The target is a TraR/DksA family transcriptional regulator from Streptosporangiales, possibly a single domain of it. Its site is a mostly helical surface that mixes hydrophobic, acidic and basic side chains.

Target sequence: MGVRTTVDTSAARRRLEDMLADLDRSIALLRAAYGGGSDRHPADTVAHLMDVDQAEASLLTLGRQRNAVLAALQRISAGTYGRCVTCSVPVAEGRLEARPDAARCVPCQSRYDRARR

Starting minibinder: NIEKEVAREFRRYLRKNDPANLAPSIEWIRKKKKELKAGGVSESRIKKILKPLLKILFRVAPAAA

Modelled complex:
């Protein structure tokens, strides 16, 4: 009856574009927080040394999310959105609703995350 | 100076790769961090080496509109 999941890629595209804009804003805020206090005051130098691992981790998280959003947008354009990129099984609708950028079903994503170490 | 050498390597990597593609660039930094740790470089020196890399990456990162 309300079967519109495959037809709703335009809604998914809108959500993904909004997520991309939000991620780019978050990266800009991180840039300001990390680089904005980069005047070479001795206290600023020490603070940057203590914060570098945190900035790296935050930027990695944001960058991975950004790449996942871009890849999902590409899958919409290619007509493959909603299928696991590993096993081709349709990704659960609830998973895509919560995570529009999801590339894999839960089992394949768990395997992918473990292999990335 | 190892700081300058690592920064040159990173800029060379960025010339050969899409700088807007943040995740591979950050993974490059993480790999270099692991290499430096394995080579016995102290944590404080590694932070000094990584700091300019993050600044370079922030320069090439997309700006919010």
């Amino acid at each position: 009856m309300g079967v519109r999941t495959t037809v709703d890629t335009s809604a998914a595209r809108r959500r993904l574009e909004d997520m991309l804009a939000d991620l780019d804003r978050s990266i800009a805020l991180l840039r300001a927080a990390y680089g904005g206090g980069s005047d070479r005051h001795p206290a600023d130098t020490v603070a940057h040394l203590m914060d570098v691992d945190q900035a790296e981790a935050s930027l990695l998280t944001l960058g991975r999310q950004r790449n996942a959003v871009l890849a999902a947008l590409q899958r919409i354009s290619a007509g493959t959105y909603g299928r696991c990129v590993t096993c081709s099984v349709p990704v659960a609708e609830g998973r895509l609703e919560a995570r529009p950028d999801a590339a894999r079903c839960v089992p394949c994503q768990s395997r992918y995350d473990r292999a990335r170490r | 100076n190892i700081e300058k050498e690592v920064a040159r390597e990173f800029r060379r990597y960025l010339r050969k790769n899409d700088p807007a593609n943040l995740a591979p660039s950050i993974e490059w930094i993480r790999k270099k961090k692991k290499e430096l740790k394995a080579g016995g470089v102290s944590e404080s020196r590694i932070k000094k080496i990584l700091k300019p890399l993050l600044k370079i990456l922030f320069r090439v990162a997309p700006a919010a509109a």

Every structure and binding effect described here is computed, and none is measured. Each design makes substitutions in the template, meaning the best binder so far.

## Design 1

Q: Binder Glu27 forms salt bridges with target Arg64 and Arg116, and binder Lys33 with target Asp53 and Glu56. Is p.Glu27Asp/p.Lys33Asn an upgrade over the template?

A: No, it is a predicted downgrade, with no reliable bound pose. Shortening one side chain and neutralising the other probably weakens charge pairing along helix 2.

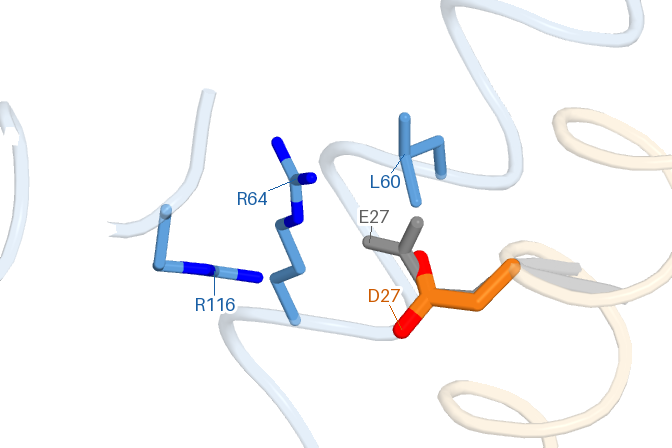
Overlaid on the template's pose, p.Glu27Asp appears with the old side chain gray, the new one orange, and target Leu60, Arg64 and Arg116 blue. Each close-up shows one of several predicted models, with close polar atoms joined by dashes; the discussion ignores those that don't recur across predictions.

## Design 2

Q: In binder helix 3, Lys47 rests against target Val52, and Leu54 against target Tyr34 and Glu56. How does p.Lys47Gly/p.Leu54Ile affect the bound state?

A: The modelled bound state is destabilised, and the binder's placement becomes uncertain. Glycine removes a contacting side chain and may loosen the helix, though this design cannot separate the two substitutions.

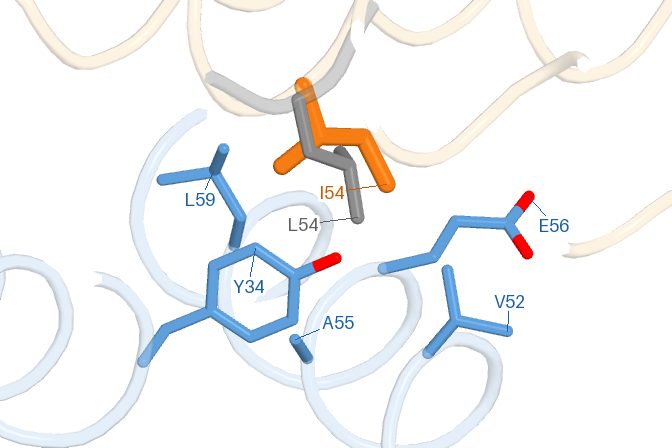
The p.Leu54Ile substitution is overlaid on the template's pose near target Tyr34, Glu56 and Leu59.

## Design 3

Q: Judge p.Lys47Tyr/p.Leu54Val/p.Pro62Val, which changes the same two positions and a loop proline touching target Arg66. Does binding drop?

A: Yes, predicted binding drops, and no dependable pose emerges. Losing the charge of binder Lys47 or shrinking its Leu54 could each contribute.

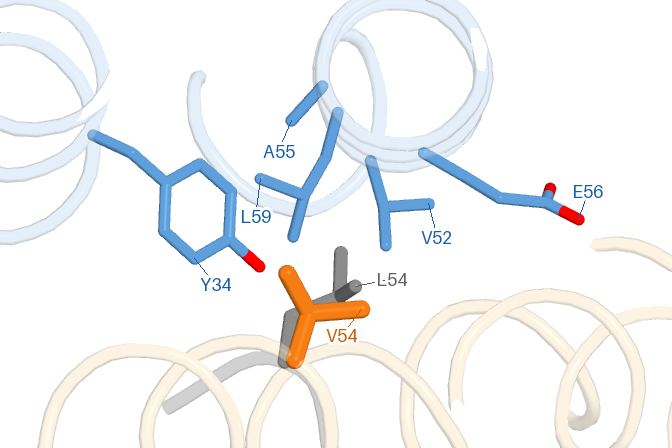
The p.Leu54Val substitution is overlaid on the template's pose near target Tyr34, Glu56 and Leu59.

## Design 4

Q: Binder Lys47 touches target Val52, while binder Lys51 lies against target His48 and hydrogen-bonds to it. Is p.Lys47Ala/p.Lys51Met worth pursuing?

A: No, it is predicted to bind worse, and its contacts cannot be assigned. Removing two positive charges near an acidic stretch of the target is a plausible cost.

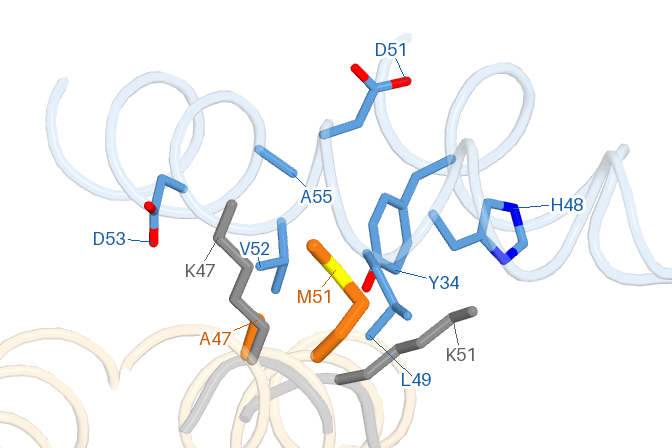
Here p.Lys47Ala/p.Lys51Met is overlaid on the template's pose beside target His48, Val52 and Asp53.

## Design 5

Q: Binder Lys47, Leu54 and Pro62 still meet target Val52, Tyr34 with Glu56, and Arg66, respectively. Is p.Lys47Phe/p.Leu54Asn/p.Pro62Glu an upgrade?

A: No, it is a computed downgrade without a trustworthy pose. Polar asparagine may suit the packing site poorly. Every replacement of binder Lys47 so far accompanies a loss, although none comes alone.

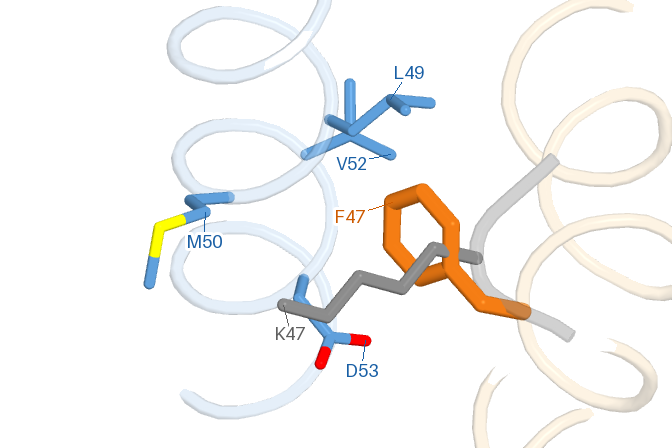
The p.Lys47Phe substitution is shown with target Leu49, Met50, Val52 and Asp53.

## Design 6

Q: Binder Leu54 contacts target Tyr34 and Glu56, while the binder's terminal Ala65 has no lasting partner. How would you characterise the impact of p.Leu54Ile/p.Ala65Gln?

A: The predicted bound state is stabilised, and this becomes the template. Binder Ile54 meets target Glu56 and Leu59, while binder Gln65 stays free. Binder Leu57 loses its contact with target Leu59, but binder Glu43 no longer sits near the like charge of target Asp53, which may help. Since isoleucine is accepted here, glycine looks the likelier culprit in design 2.

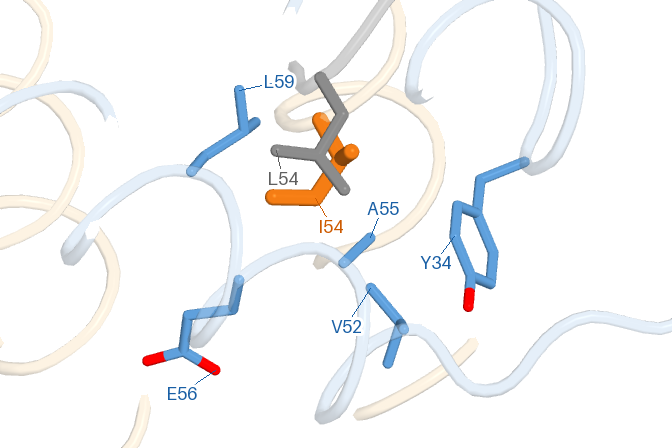
The p.Leu54Ile substitution is shown with target Tyr34, Glu56 and Leu59.

## Design 7

Q: Binder Glu27 touches target Leu60 and pairs with target Arg64; binder Lys55 has no regular contact. Judge p.Glu27Val/p.Lys55Leu: does binding drop?

A: Yes, predicted binding drops sharply, leaving no credible pose. Valine is short, branches near the backbone and favors helices less than glutamate, so it may fit poorly. The leucine could also contribute.

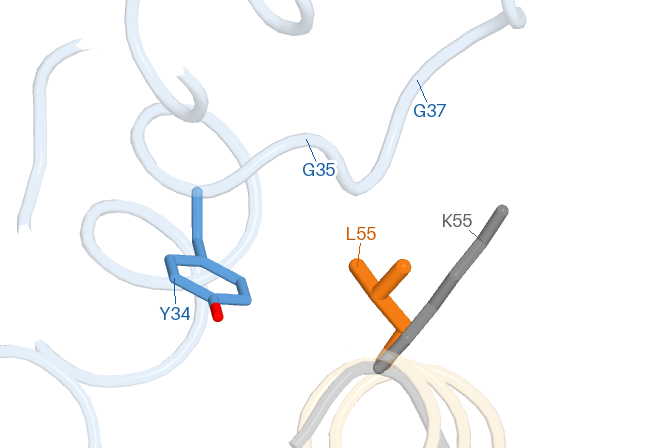
The p.Lys55Leu substitution appears beside target Tyr34, Gly35 and Gly37.

## Design 8

Q: Binder Leu22 only grazes target Ile27 and Gly63, and binder Lys51 now just brushes target Val52. Is p.Leu22Ile/p.Lys51Arg worth pursuing?

A: Yes, it is predicted to bind better, and both substitutions are kept. Binder Ile22 settles against target Ile27 and Gly63. Binder Arg51 makes a backbone hydrogen bond with target Tyr34 and touches target Leu49. Both keep their chemical character, so a better match of shape and reach is the likely gain.

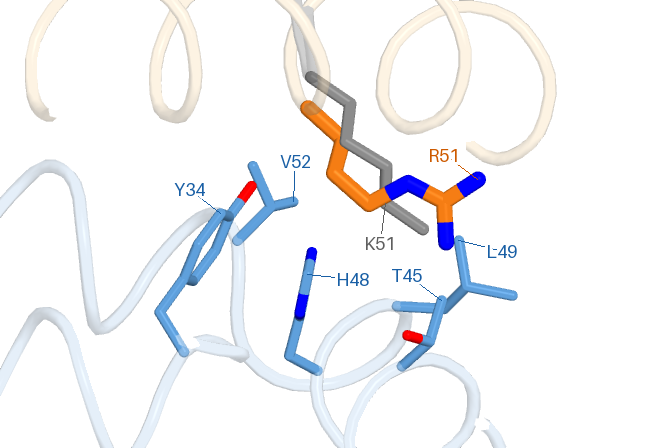
The p.Lys51Arg substitution appears with target Tyr34, Leu49 and Val52.

## Design 9

Q: Binder Asn21, in a loop, scarcely reaches target Asn67, and binder Leu50 skims target Val52. Is p.Asn21Asp/p.Leu50Val an upgrade?

A: Yes, it is a predicted upgrade and becomes the template. Binder Asp21 hydrogen-bonds to target Asn67, and binder Val50 nestles against target Val52. Binder Ile22, Lys33 and Phe58 gain contacts, while its loop alanines 20, 63 and 64 lose some. The benefit may come from this broader resettling.

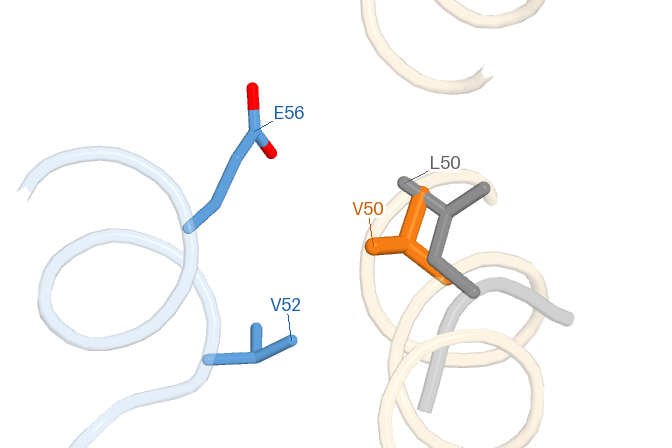
The p.Leu50Val substitution is shown with target Val52 and Glu56.

## Design 10

Q: Binder Ala20 brushes target Arg66. Binder Phe58 sits among target Leu30, Arg31, Tyr34 and Leu59, with a backbone hydrogen bond to that arginine. What does p.Ala20Leu/p.Phe58Trp do to the bound state?

A: The modelled bound state is strongly destabilised. Both new residues keep the old partners, while binder Glu27 leaves target Leu60 and binder Lys47 gains a salt bridge to target Asp51. These contacts do not explain so large a loss; excess bulk is one possibility.

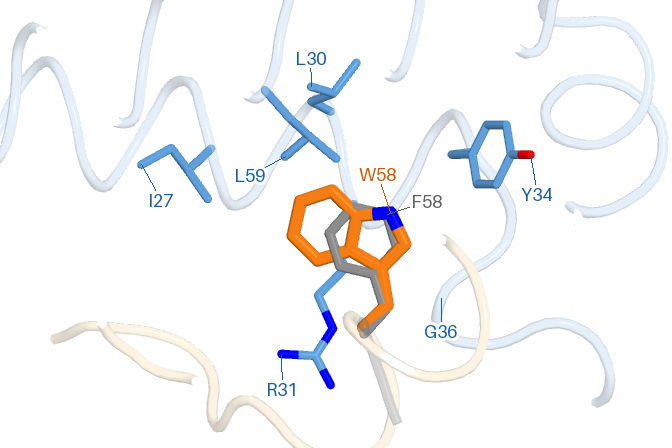
The p.Phe58Trp substitution appears among target Leu30, Arg31, Tyr34 and Leu59.

## Design 11

Q: In binder helix 2, Ala23 lies against target Gly63 and Arg64, and Ile26 against target Glu56, Leu59 and Leu60. Judge p.Ala23Phe/p.Ile26Val: does binding drop?

A: Yes, computed binding drops steeply, and the binder finds no convincing placement. An alanine facing a glycine suggests closely spaced helices with little room for a ring. Valine may also cover the target leucines less well.

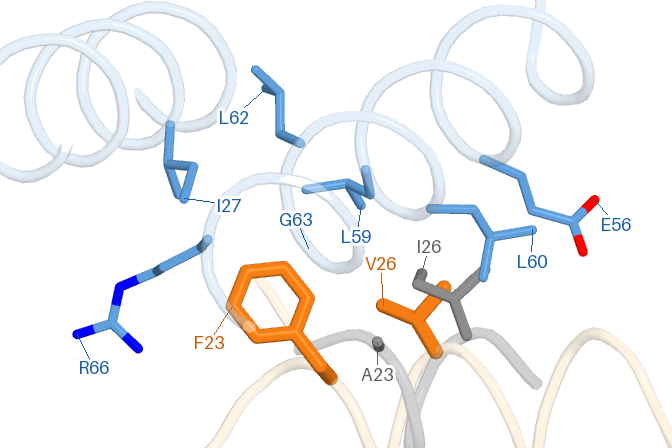
Here p.Ala23Phe/p.Ile26Val is shown with target Leu59, Leu60 and Gly63.

## Design 12

Q: Binder Glu27 contacts target Leu60 and Arg64, whereas binder Lys37 and Val60 have no steady partners. Is p.Glu27Met/p.Lys37Arg/p.Val60Lys worth pursuing?

A: Yes, it is expected to bind better, and all three enter the template. Binder Met27 keeps the contact with target Leu60 but gives up the salt bridge, and the other two remain off the interface. The contacts leave the gain unexplained, but suggest that a long side chain can serve here without a charge.

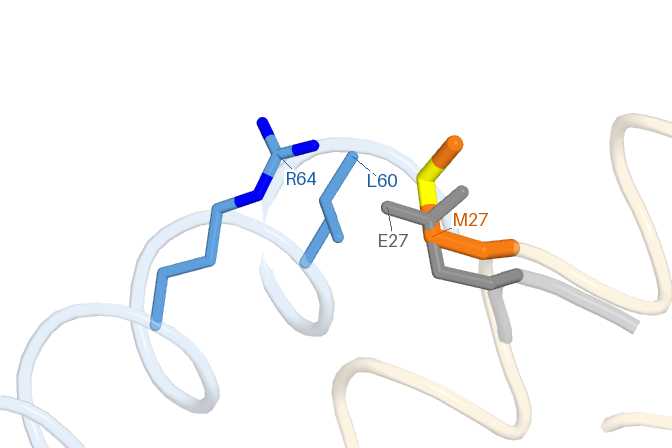
The p.Glu27Met substitution appears beside target Leu60 and Arg64.

## Design 13

Q: Binder Ile26 touches target Leu59 and Leu60, and binder Met27 shares the latter. Is p.Ile26Met/p.Met27Glu an upgrade?

A: No, it is a large predicted downgrade. Binder Met26 adds a contact with target Glu56, and binder Glu27 restores the bridge to target Arg64. However, binder Arg30 and Lys33 lose their salt bridges to target Glu56 and Asp53, respectively, and binder Arg30 approaches the like charge of target Arg64. This poorer charge arrangement may outweigh the gains.

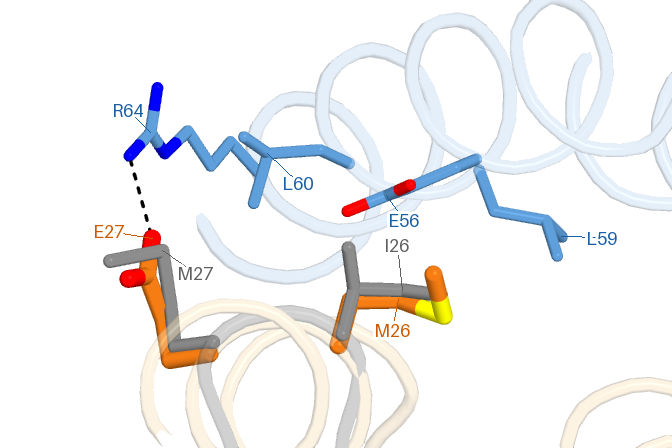
Here p.Ile26Met/p.Met27Glu is shown with target Glu56, Leu59, Leu60 and Arg64.

## Design 14

Q: Binder Pro24 lightly touches target Asn67, while binder Ile26 and Met27 rest on the same target leucines. How would you characterise the impact of p.Pro24Ala/p.Ile26Met/p.Met27Glu?

A: The computed bound state is stabilised, giving a new template. Binder Ala24 has no lasting contact, its Met26 and Glu27 find the same partners as in design 13, and its Arg30 again loses the bridge to target Glu56. Only p.Pro24Ala separates the two designs, so it accounts for the reversal in this background. Replacing a rigid proline may let helix 2 seat its side chains better.

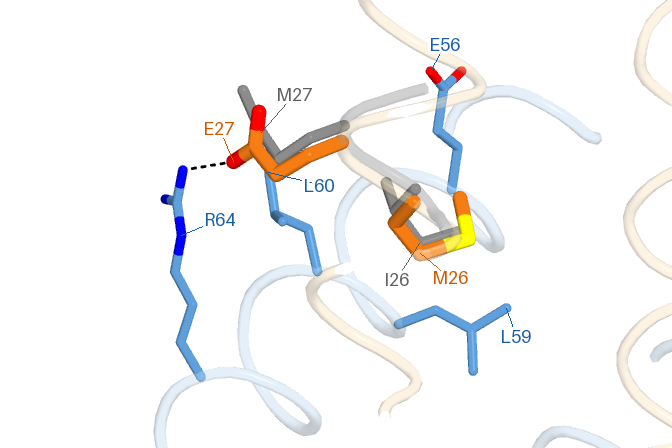
The p.Ile26Met/p.Met27Glu pair appears with target Glu56, Leu59, Leu60 and Arg64.

## Design 15

Q: Arg45 and Arg59, in binder helix 3, make no consistent target contact. Judge p.Arg45Glu/p.Arg59Lys: does binding drop?

A: No, predicted binding holds about steady, and the template stays. Neither new residue engages the target, which probably explains why even a charge reversal is tolerated.

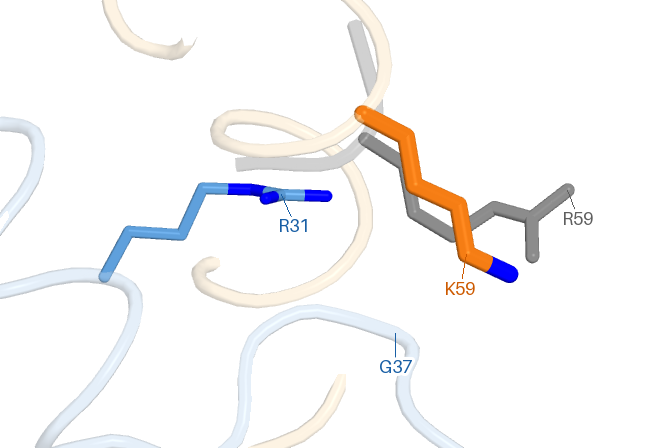
The p.Arg59Lys substitution is shown with target Arg31 and Gly37.

## Design 16

Q: Binder Val6, in helix 1, and Ala64, in the tail, lack steady target partners. Is p.Val6Ala/p.Ala64Leu worth pursuing?

A: Not for binding, which is predicted to be essentially unchanged, so neither is kept. Binder Ala6 stays off the interface, while its Leu64 reaches target Ile27. A contact from a presumably mobile tail may be worth little.

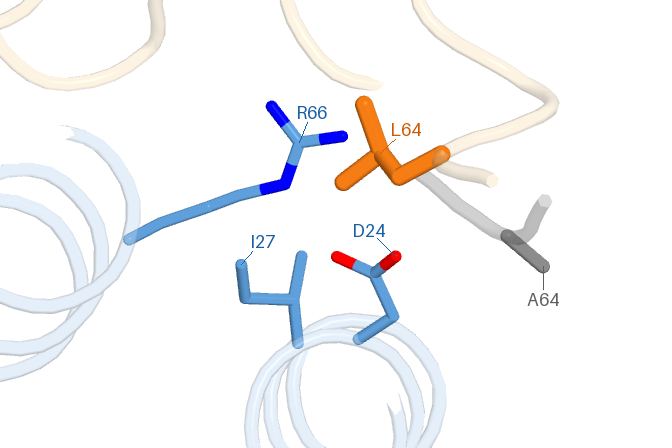
The p.Ala64Leu substitution appears near target Asp24, Ile27 and Arg66.

## Design 17

Q: Binder Ile29 grazes target Glu56, and binder Ala64 remains unengaged. Is p.Ile29Val/p.Ala64Leu an upgrade?

A: No, it is a predicted sideways move and is not adopted. Binder Val29 loses the faint contact, while binder Leu64 meets target Asp24 and Ile27. Both changes seem too peripheral to matter.

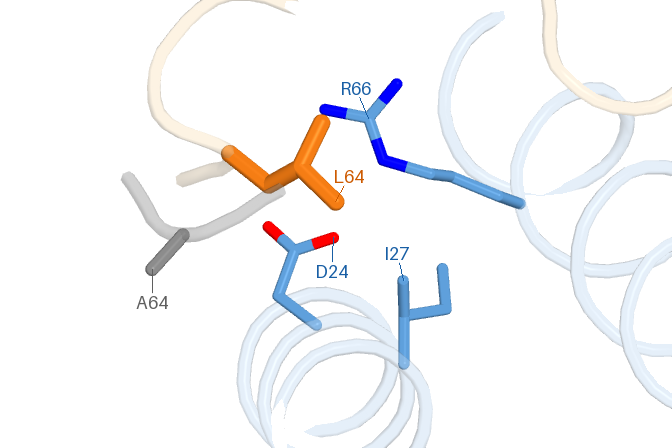
The p.Ala64Leu substitution is shown with target Asp24, Ile27 and Arg66.

## Design 18

Q: Binder Ile22 contacts target Ile27, Leu59 and Gly63. Binder Arg51 touches target Val52 and makes a backbone hydrogen bond with target Tyr34, which binder Lys55 brushes. How does p.Ile22Thr/p.Arg51Ile/p.Lys55Phe affect the bound state?

A: The predicted bound state is severely destabilised, with no reliable pose. Threonine brings a hydroxyl to a hydrophobic patch, and helix 3 loses two long, positive side chains. Any of these could be responsible.

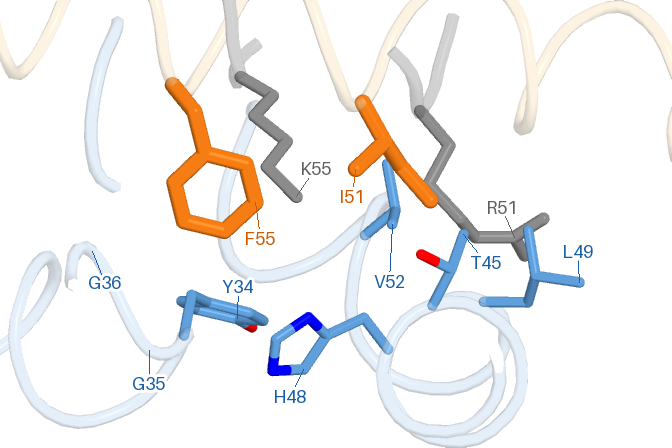
The p.Arg51Ile/p.Lys55Phe pair appears with target Tyr34, Leu49 and Val52.

## Design 19

Q: Binder Ala20 makes a backbone hydrogen bond to target Arg66, and binder Ala64 has no regular partner. Judge p.Ala20Ser/p.Ala64Leu: does binding drop?

A: No, computed binding holds roughly steady, and the template is retained. Binder Ser20 preserves the bond, probably because it needs no particular side chain. Binder Leu64 again touches target Ile27 without evident benefit.

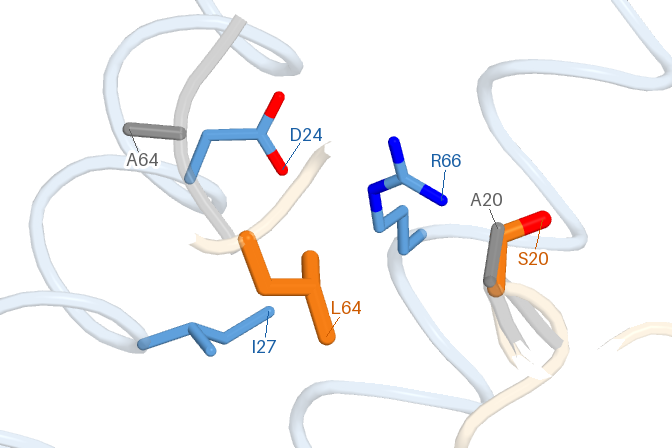
Here p.Ala20Ser/p.Ala64Leu is shown with target Asp24, Ile27 and Arg66.

## What the target wants

Design 14 is the best overall, with far better predicted binding than the start. It carries p.Asn21Asp/p.Leu22Ile/p.Pro24Ala/p.Ile26Met/p.Lys37Arg/p.Leu50Val/p.Lys51Arg/p.Leu54Ile/p.Val60Lys/p.Ala65Gln.

Final sequence: NIEKEVAREFRRYLRKNDPADIAASMEWIRKKKKELRAGGVSESRIKKIVRPLIKILFRKAPAAQ

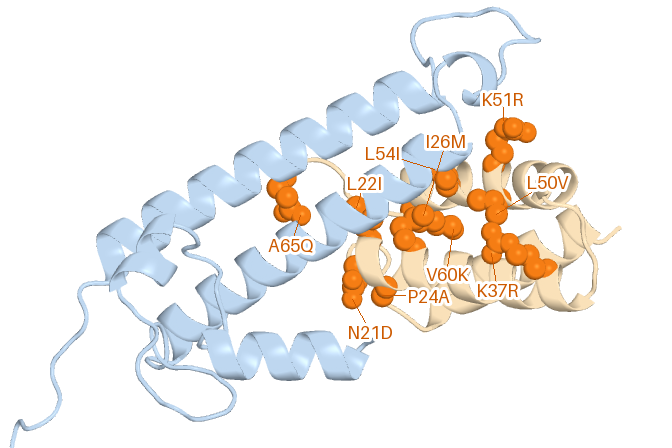
The final complex shows the target in pale blue and the binder in pale orange, with side chains that differ from the start as orange spheres.

The predictions favor a hydrophobic centre, with binder Ile22, Met26 and Phe58 gathered around target Leu59, and binder Ile54 against target Tyr34. They favor a small residue at binder position 23, facing target Gly63, and support binder Met26 with Glu27 only when alanine replaces its Pro24.

Around that centre, they favor complementary polar groups. Binder Asp21 hydrogen-bonds to target Asn67, binder Lys33 and Lys47 pair with target Glu56 and Asp53, and binder Arg51 reaches target Tyr34. Binder position 27 suits a long side chain over target Leu60, either glutamate or methionine depending on its neighbours.

Because the substitutions come in groups, the cautions are tentative. The predictions argue against added bulk at binder positions 20, 23 and 58, short side chains at 27, a polar residue at 22, and loss of positive charge at 33, 47, 51 or 55. Extra contacts from the binder's tail bring no clear predicted gain.